Side-chain swaps in a minibinder against a DUF2442 protein

Target, a DUF2442 domain-containing protein from Cyanobacteriota: MEKCHDVQQIDFEGAVMILSVDNRRYLLPLSEVSPRLASAGDIERKAYRVSPSGYGIHWPILDEDLSIDGLLKLAEQLSQNRSNEGGFVTIE

Starting minibinder, 93 residues: QSEKEEIYEFVARSARVFLPDFGGDKREKKPSPEVLKERQRIIKENEGLPKKYSFSLKKIFALLEKGAKEGLSFEEYKKLHRLMFEVEEKLVQ

Here is the predicted structure of the unmutated complex.
């Protein structure tokens, strides 16, 4: 079956989202990702579902929806505005 | 089964063309003429699916037709995403 992305990991550490997609790992400041996620507690943040095709993520409690393409584009923008390690960590 | 795979591929492909790169409170941009043509082509190629797979696909196609004409509001994009999400989940069970 066709997939948009292979979403491998979504975790939260402090104010950072840890996102693994298509064999790459990204560290995204929640303030850049979503004010709702940034101000949420752990229970709300962890209550998410990833669409089976890997296009998007839905948080039922927060009523938030984010696209994976959008998160990857954000990660690239943050990396270009800083050193090569500004918004992500390469998987090795 | 080829029909389940056909629906899954339709939904996955449509998500990238009809849904914005970000959710949230972003205002809808008017889609480019190229995007509208691609949306219309996808609808035409799949117009038989709602007759085969009733209820959720009919709601999805109503939103797709609006999205192919002029785009959708933020709330309509969220509804479309959730309807597509539900269809995909049923197909992979």
């Amino acid at each position: 079956m066709e997939k948009c992305h292979d979403v491998q990991q979504i975790d939260f550490e402090g104010a950072v989202m840890i996102l693994s997609v298509d064999n790459r790992r990204y560290l995204l400041p929640l303030s850049e990702v979503s004010p709702r996620l940034a101000s949420a507690g752990d229970i709300e943040r962890k209550a998410y579902r990833v669409s089976p095709s890997g296009y998007g993520i839905h948080w039922p409690i927060l009523d938030e929806d984010l696209s994976i393409d959008g998160l990857l584009k954000l990660a690239e923008q943050l990396s270009q505005n800083r050193s090569n390690e500004g918004g992500f960590v390469t998987i090795e | 089964q080829s029909e389940k795979e056909e629906i899954y591929e339709f939904v996955a492909r449509s998500a990238r063309v009809f849904l914005p790169d970000f959710g949230g409170d972003k205002r809808e941009k008017k889609p480019s003429p190229e995007v509208l043509k691609e949306r219309q082509r996808i609808i035409k190629e799949n117009e038989g699916l709602p007759k085969k797979y009733s209820f959720s696909l009919k709601k999805i196609f109503a939103l797709l037709e609006k999205g192919a004409k002029e785009g959708l509001s933020f709330e309509e994009y969220k509804k479309l995403h959730r309807l597509m999400f539900e269809v995909e989940e049923k197909l992979v069970q």

The target site spans its N-terminus, a loop from Arg49 to Tyr55, strands carrying His58, Asp63 and Asp65, and a helical stretch around Gly70. The binder faces it with helix 1, the following loop and helix 4. All structures and binding outcomes here are computed, not measured.

Every swap is in the binder, and each mutant is compared with the parent sequence, meaning the best design so far.

Problem: Does E9N favour binding or disfavour it?

Solution: It favours predicted binding and joins the parent sequence. On helix 1, binder Glu9 only grazes target Glu2, whereas Asn9 rests against it and hydrogen bonds to its backbone. A neutral amide probably suits this acidic neighbour better than another negative charge.

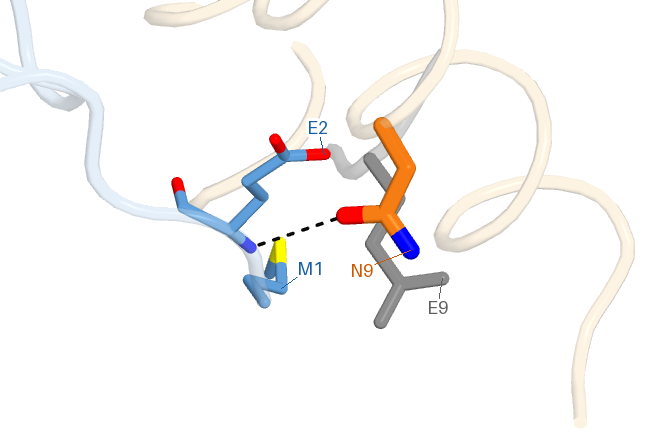
E9N beside target Met1 and Glu2, with the old side chain gray, the new one orange and target residues blue. Dashes in these pictures mark polar contacts in a single prediction; a bond that most other predictions lack is treated as absent in the text.

Problem: True or false: E5P/F22V changes binding very little.

Solution: False; predicted binding deteriorates. In the binder loop, Val22 keeps a backbone hydrogen bond with target Ser67 but loses the phenyl ring's packing against target Asp65 and Leu66. Binder Pro5 makes no lasting contact and may disturb helix 1. Either swap could be responsible.

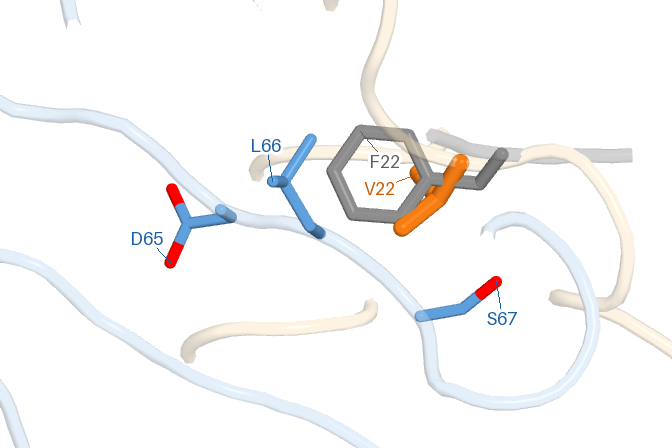
F22V beside target Asp65, Leu66 and Ser67.

Problem: Can I order Y8D/E88Y without worrying about losing binding?

Solution: No, predicted binding drops sharply. Binder Tyr8 on helix 1 and Glu88 on helix 4 both lie against target Pro52 and hydrogen bond to target Ser53. The mutant cannot be placed reliably, perhaps because both helices lose their grip on that loop.

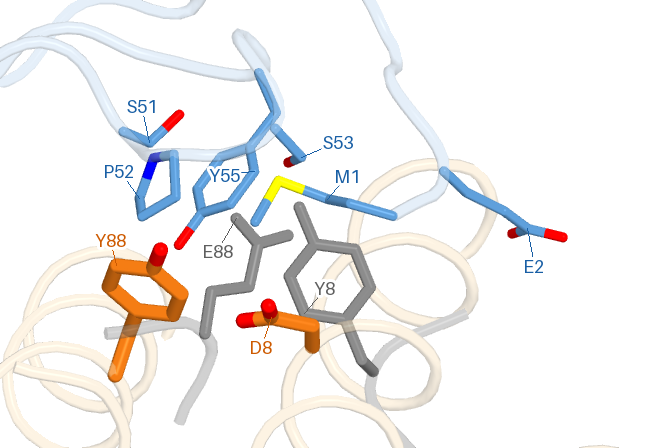
Y8D/E88Y around target Met1, Pro52, Ser53 and Tyr55.

Problem: Give me a call on R13N: keep, cut, or indifferent?

Solution: Cut; modelled binding worsens. Binder Arg13 reaches from helix 1 to target Glu2, while Asn13 finds no consistent partner. A long, positive side chain seems better suited to reaching this acid.

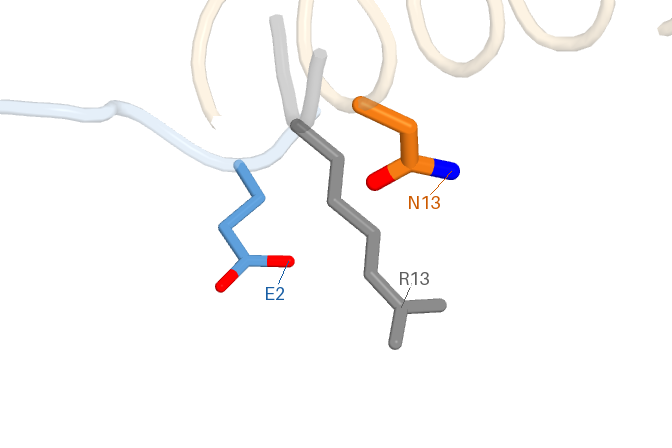
R13N beside target Glu2.

Problem: Could Y8F/N9L give the binder a tighter hold?

Solution: No, a looser hold is predicted. Binder Phe8 still lies against target Met1 and Pro52 but lacks the hydroxyl that bonds to the backbone of target Glu2 and Ser53. Binder Leu9 also gives up the bond to target Glu2. Both swaps remove polar groups, so their costs cannot be separated here.

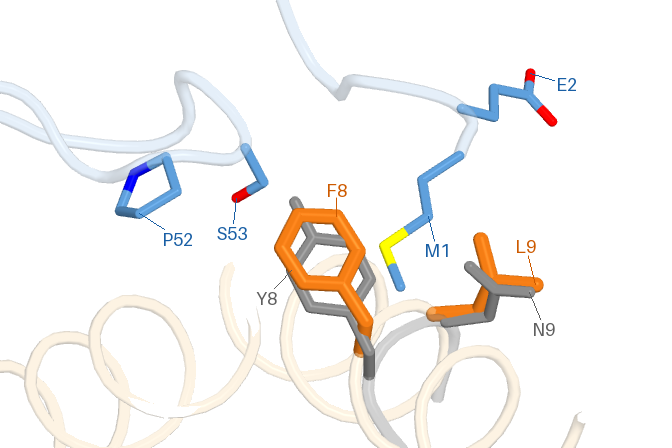
Y8F/N9L beside target Met1, Glu2, Pro52 and Ser53.

Problem: Does R16S favour binding or disfavour it?

Solution: It disfavours computed binding. Binder Arg16 on helix 1 leans on target Cys4, which Ser16 hardly reaches. Serine is probably too short to fill the gap.

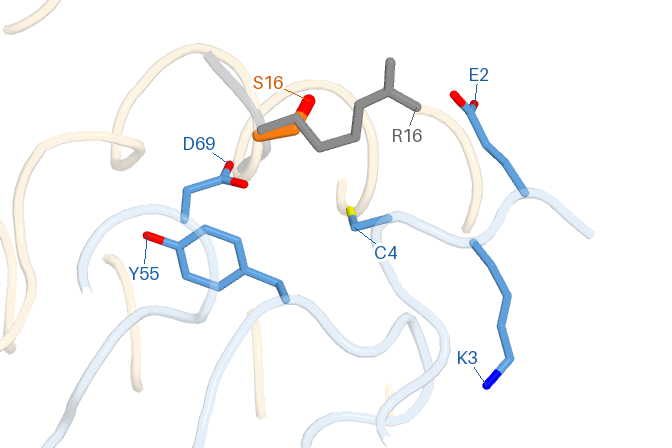
R16S near target Cys4, Tyr55 and Asp69.

Problem: True or false: A15L/R16Y changes binding very little.

Solution: False; modelled binding deteriorates. Binder Leu15 touches target Tyr55 as alanine does, and binder Tyr16 meets target Cys4 and Tyr55 while hydrogen bonding to target Asp69. However, binder Tyr8, Asn9 and His81 lose hydrogen bonds to the target. The added bulk may shift helix 1, buying local contacts at the expense of others.

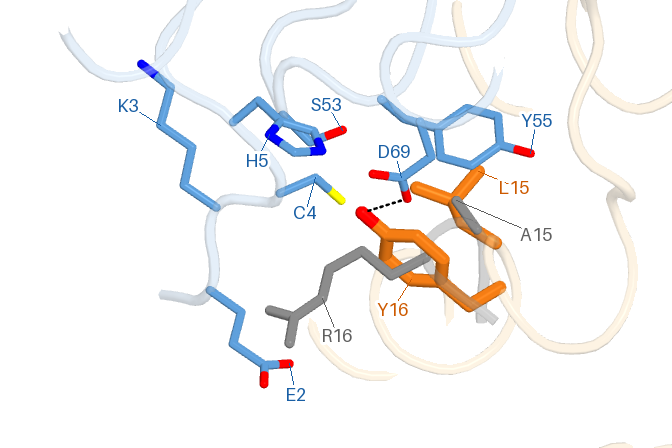
A15L/R16Y near target Cys4, Tyr55 and Asp69.

Problem: Can I order H81N without worrying about losing binding?

Solution: Yes, binding is expected to hold steady, though the parent sequence retains His81. On helix 4, binder Asn81 preserves the hydrogen bond to target Asp65 but sheds the contacts with target Tyr55 and Gly56. Histidine's contacts there apparently add little net benefit.

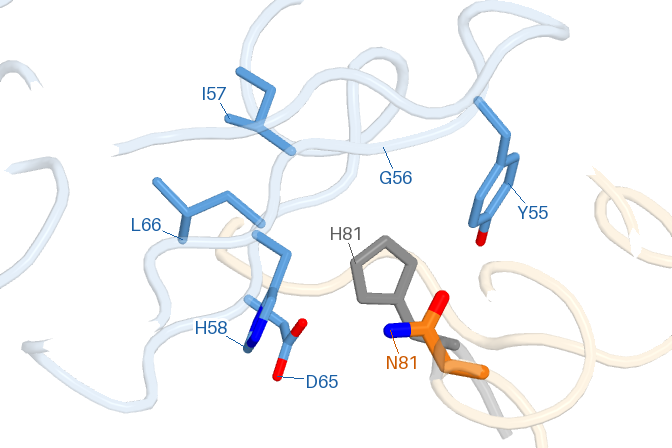
H81N beside target Tyr55, Gly56 and Asp65.

Problem: Give me a call on F22H: keep, cut, or indifferent?

Solution: Cut; predicted binding worsens. Binder Phe22 covers target Asp65 and Leu66, its backbone bonding to target Ser67, while His22 only skims the area. A new backbone bond from binder Gly24 to target Val33 does not compensate. As the valine mutant also suggests, a large nonpolar ring may seat this loop better.

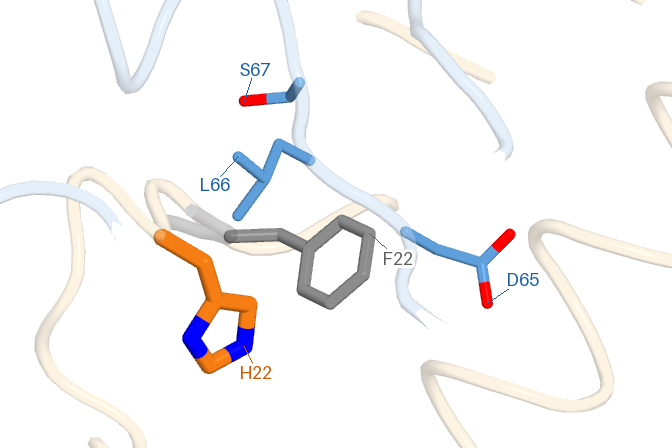
F22H beside target Asp65, Leu66 and Ser67.

Problem: Could E88L give the binder a tighter hold?

Solution: No, the predicted hold is much looser. Binder Leu88 still sits against target Pro52 and Tyr55, but cannot accept hydrogen bonds from the backbone and side chain of target Ser53. Since the packing survives, those bonds are probably what makes glutamate valuable.

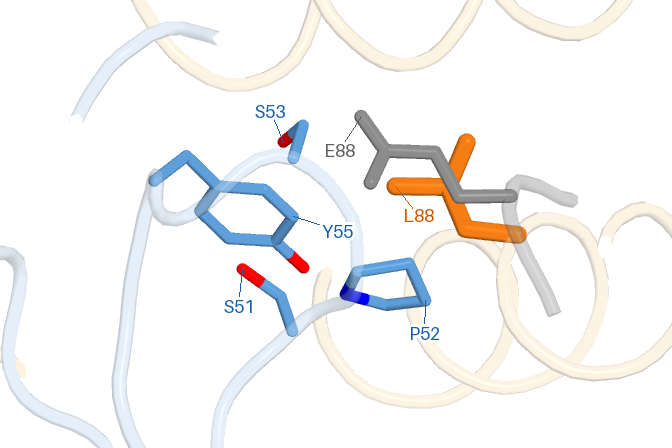
E88L beside target Pro52, Ser53 and Tyr55.

Problem: Does H81F favour binding or disfavour it?

Solution: It favours modelled binding and is carried forward. Binder Phe81 gives up the hydrogen bond to target Asp65, keeps histidine's packing and extends it to target Ile57. Binder Lys78 now forms a salt bridge with target Asp65. The nonpolar ring plausibly fits the strand surface better, while lysine satisfies the acid.

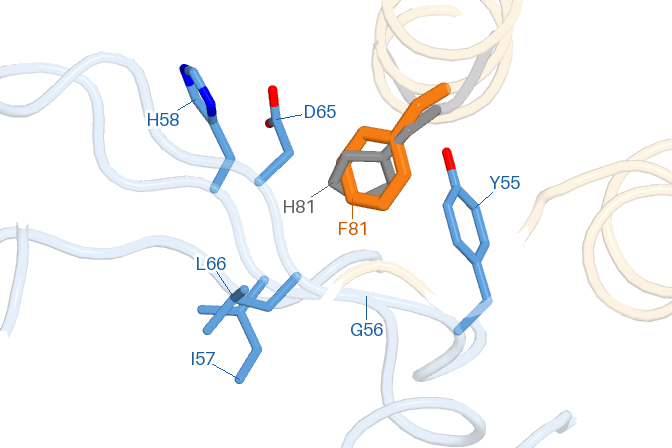
H81F beside target Tyr55, Gly56, Ile57 and Asp65.

Problem: True or false: Y8L/A12L changes binding very little.

Solution: False; predicted binding deteriorates greatly. Binder Leu8 touches only target Met1, abandoning target Glu2, Pro52 and Ser53. A turn along helix 1, binder Leu12 adds contact with target Cys4. Losing tyrosine's reach is the likelier cause, although the pair does not isolate it.

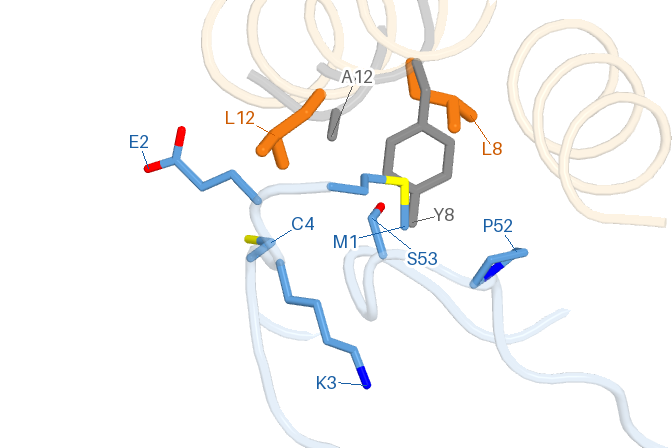
Y8L/A12L near target Met1, Cys4, Pro52 and Ser53.

Problem: Can I order G23N/R82L without worrying about losing binding?

Solution: Yes, binding is expected to improve, and both swaps enter the parent sequence. Where glycine makes scant contact, binder loop residue Asn23 nestles against target Leu66, Ser67 and Gly70 and bonds to that serine's backbone. On helix 4, binder Leu82 lies against target His58 and Asp65, giving up arginine's hydrogen bond to that histidine and its salt bridges with target Asp63 and Asp65. Better packing may explain the gain, but neither swap earns sole credit.

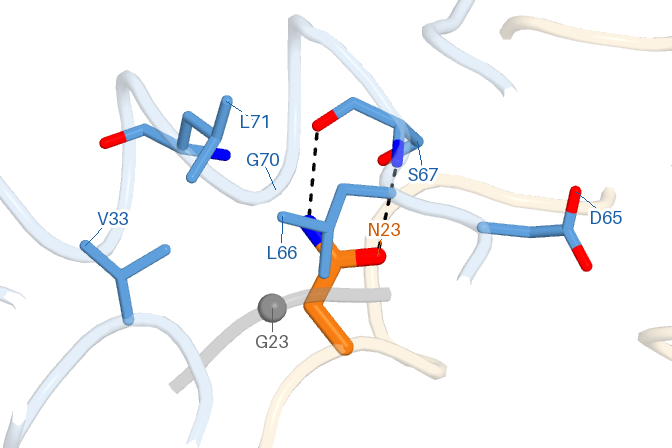
G23N beside target Leu66, Ser67 and Gly70.

Problem: Give me a call on Y8F alone: keep, cut, or indifferent?

Solution: Cut; computed binding worsens severely, and no dependable bound arrangement emerges. Only the hydroxyl of binder Tyr8 is removed, which points to its hydrogen bond with the target Ser53 backbone as an anchor.

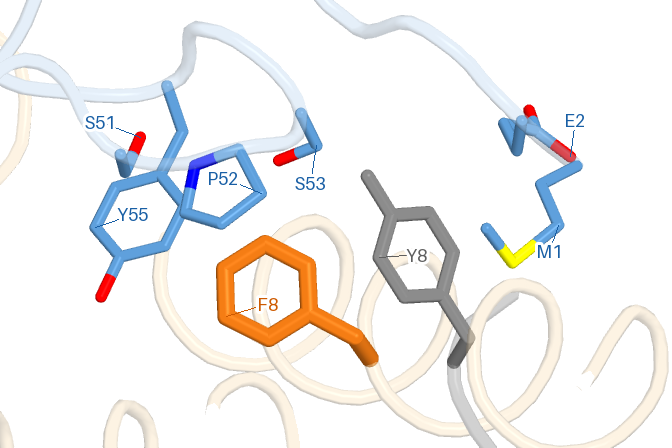
Y8F laid onto the parent's pose, near target Met1, Pro52 and Ser53.

Problem: Could E88H give the binder a tighter hold?

Solution: No, a far looser hold is predicted, and the mutant's placement is uncertain. Histidine is polar, but its ring presumably cannot reproduce the way the carboxylate of binder Glu88 accepts hydrogen bonds from target Ser53.

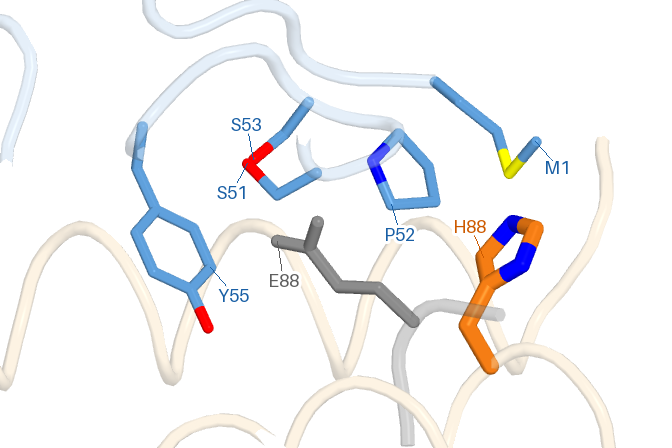
E88H laid onto the parent's pose, near target Pro52, Ser53 and Tyr55.

Problem: Does Y8F/S14V favour binding or disfavour it?

Solution: It disfavours predicted binding. Binder Phe8 keeps most of the ring's packing but loses the bond to target Ser53. Position 14 on helix 1 has no stable target contact as serine or valine, so the contacts do not explain why the drop is milder than with Y8F alone.

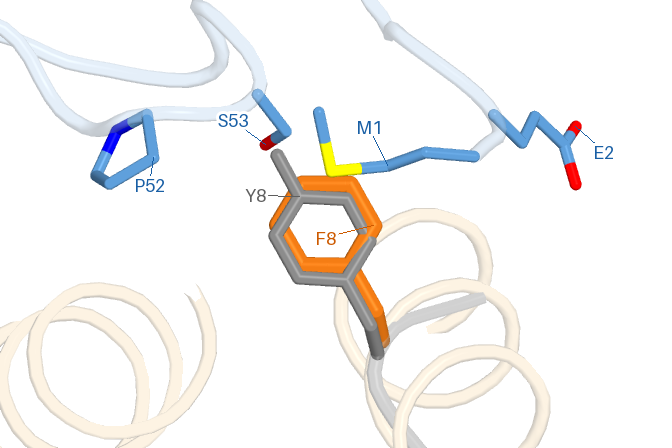
Y8F beside target Met1, Glu2, Pro52 and Ser53.

Problem: True or false: Y8F/F85V changes binding very little.

Solution: False; modelled binding deteriorates sharply. On helix 4, binder Phe85 spans target Arg49, Val50, Ser51 and His58, of which Val85 reaches only the serine. That probably leaves a gap, but binder Phe8 again lacks the bond to target Ser53, and Y8F alone already produces a large loss.

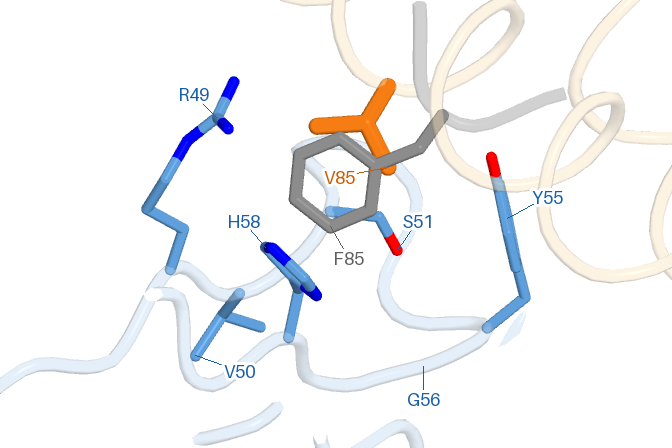
F85V beside target Arg49, Val50, Ser51 and His58.

Problem: Can I order P20A/K78R without worrying about losing binding?

Solution: No, binding is predicted to drop. On helix 4, binder Arg78 keeps lysine's salt bridges with target Asp63 and Asp65 but comes near the positive target Arg36. Binder Ala20 exchanges contact with target Asp69 for a backbone bond with target Gly70. Charge repulsion or a more flexible binder loop could account for the loss.

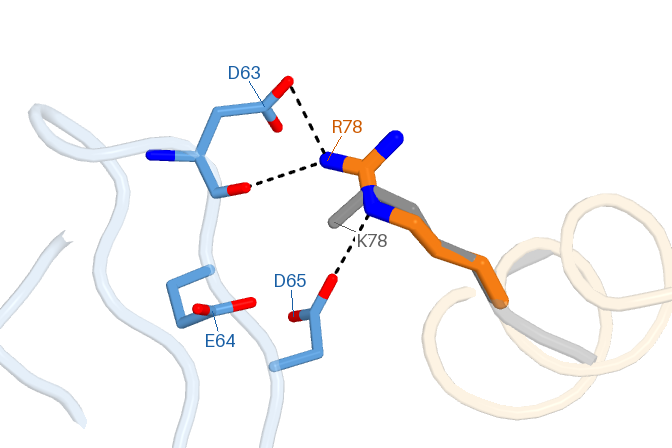
K78R beside target Asp63, Glu64 and Asp65.

The best design in the series carries E9N/G23N/H81F/R82L and has a confidently modelled interface, with far better predicted binding than the start.

Its sequence: QSEKEEIYNFVARSARVFLPDFNGDKREKKPSPEVLKERQRIIKENEGLPKKYSFSLKKIFALLEKGAKEGLSFEEYKKLFLLMFEVEEKLVQ

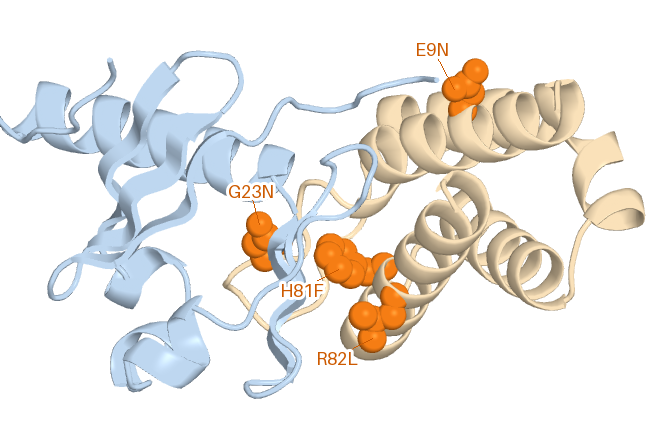
The whole final complex, with the target pale blue, the binder pale orange and side chains that differ from the start as orange spheres.

The predictions favour a binder that grips the target's Pro52 and Ser53 from both helices. Binder position 8 wants tyrosine, with a ring for packing and a hydroxyl for the target backbone, and position 88 wants the carboxylate of glutamate. Along helix 1, neutral Asn9 and the long Arg13 and Arg16 suit the target's N-terminal stretch.

Over the target's strands, the predictions favour binder Phe81 and Phe22. Binder Asn23 and Leu82 are supported as a pair, while the case for keeping Phe85, Pro20 and Lys78 rests on contacts and double mutants. The changes to avoid are removing hydrogen bonds to target Ser53, shortening the helix 1 arginines, crowding binder positions 15 and 16 together, and placing an acid at binder position 9, beside target Glu2.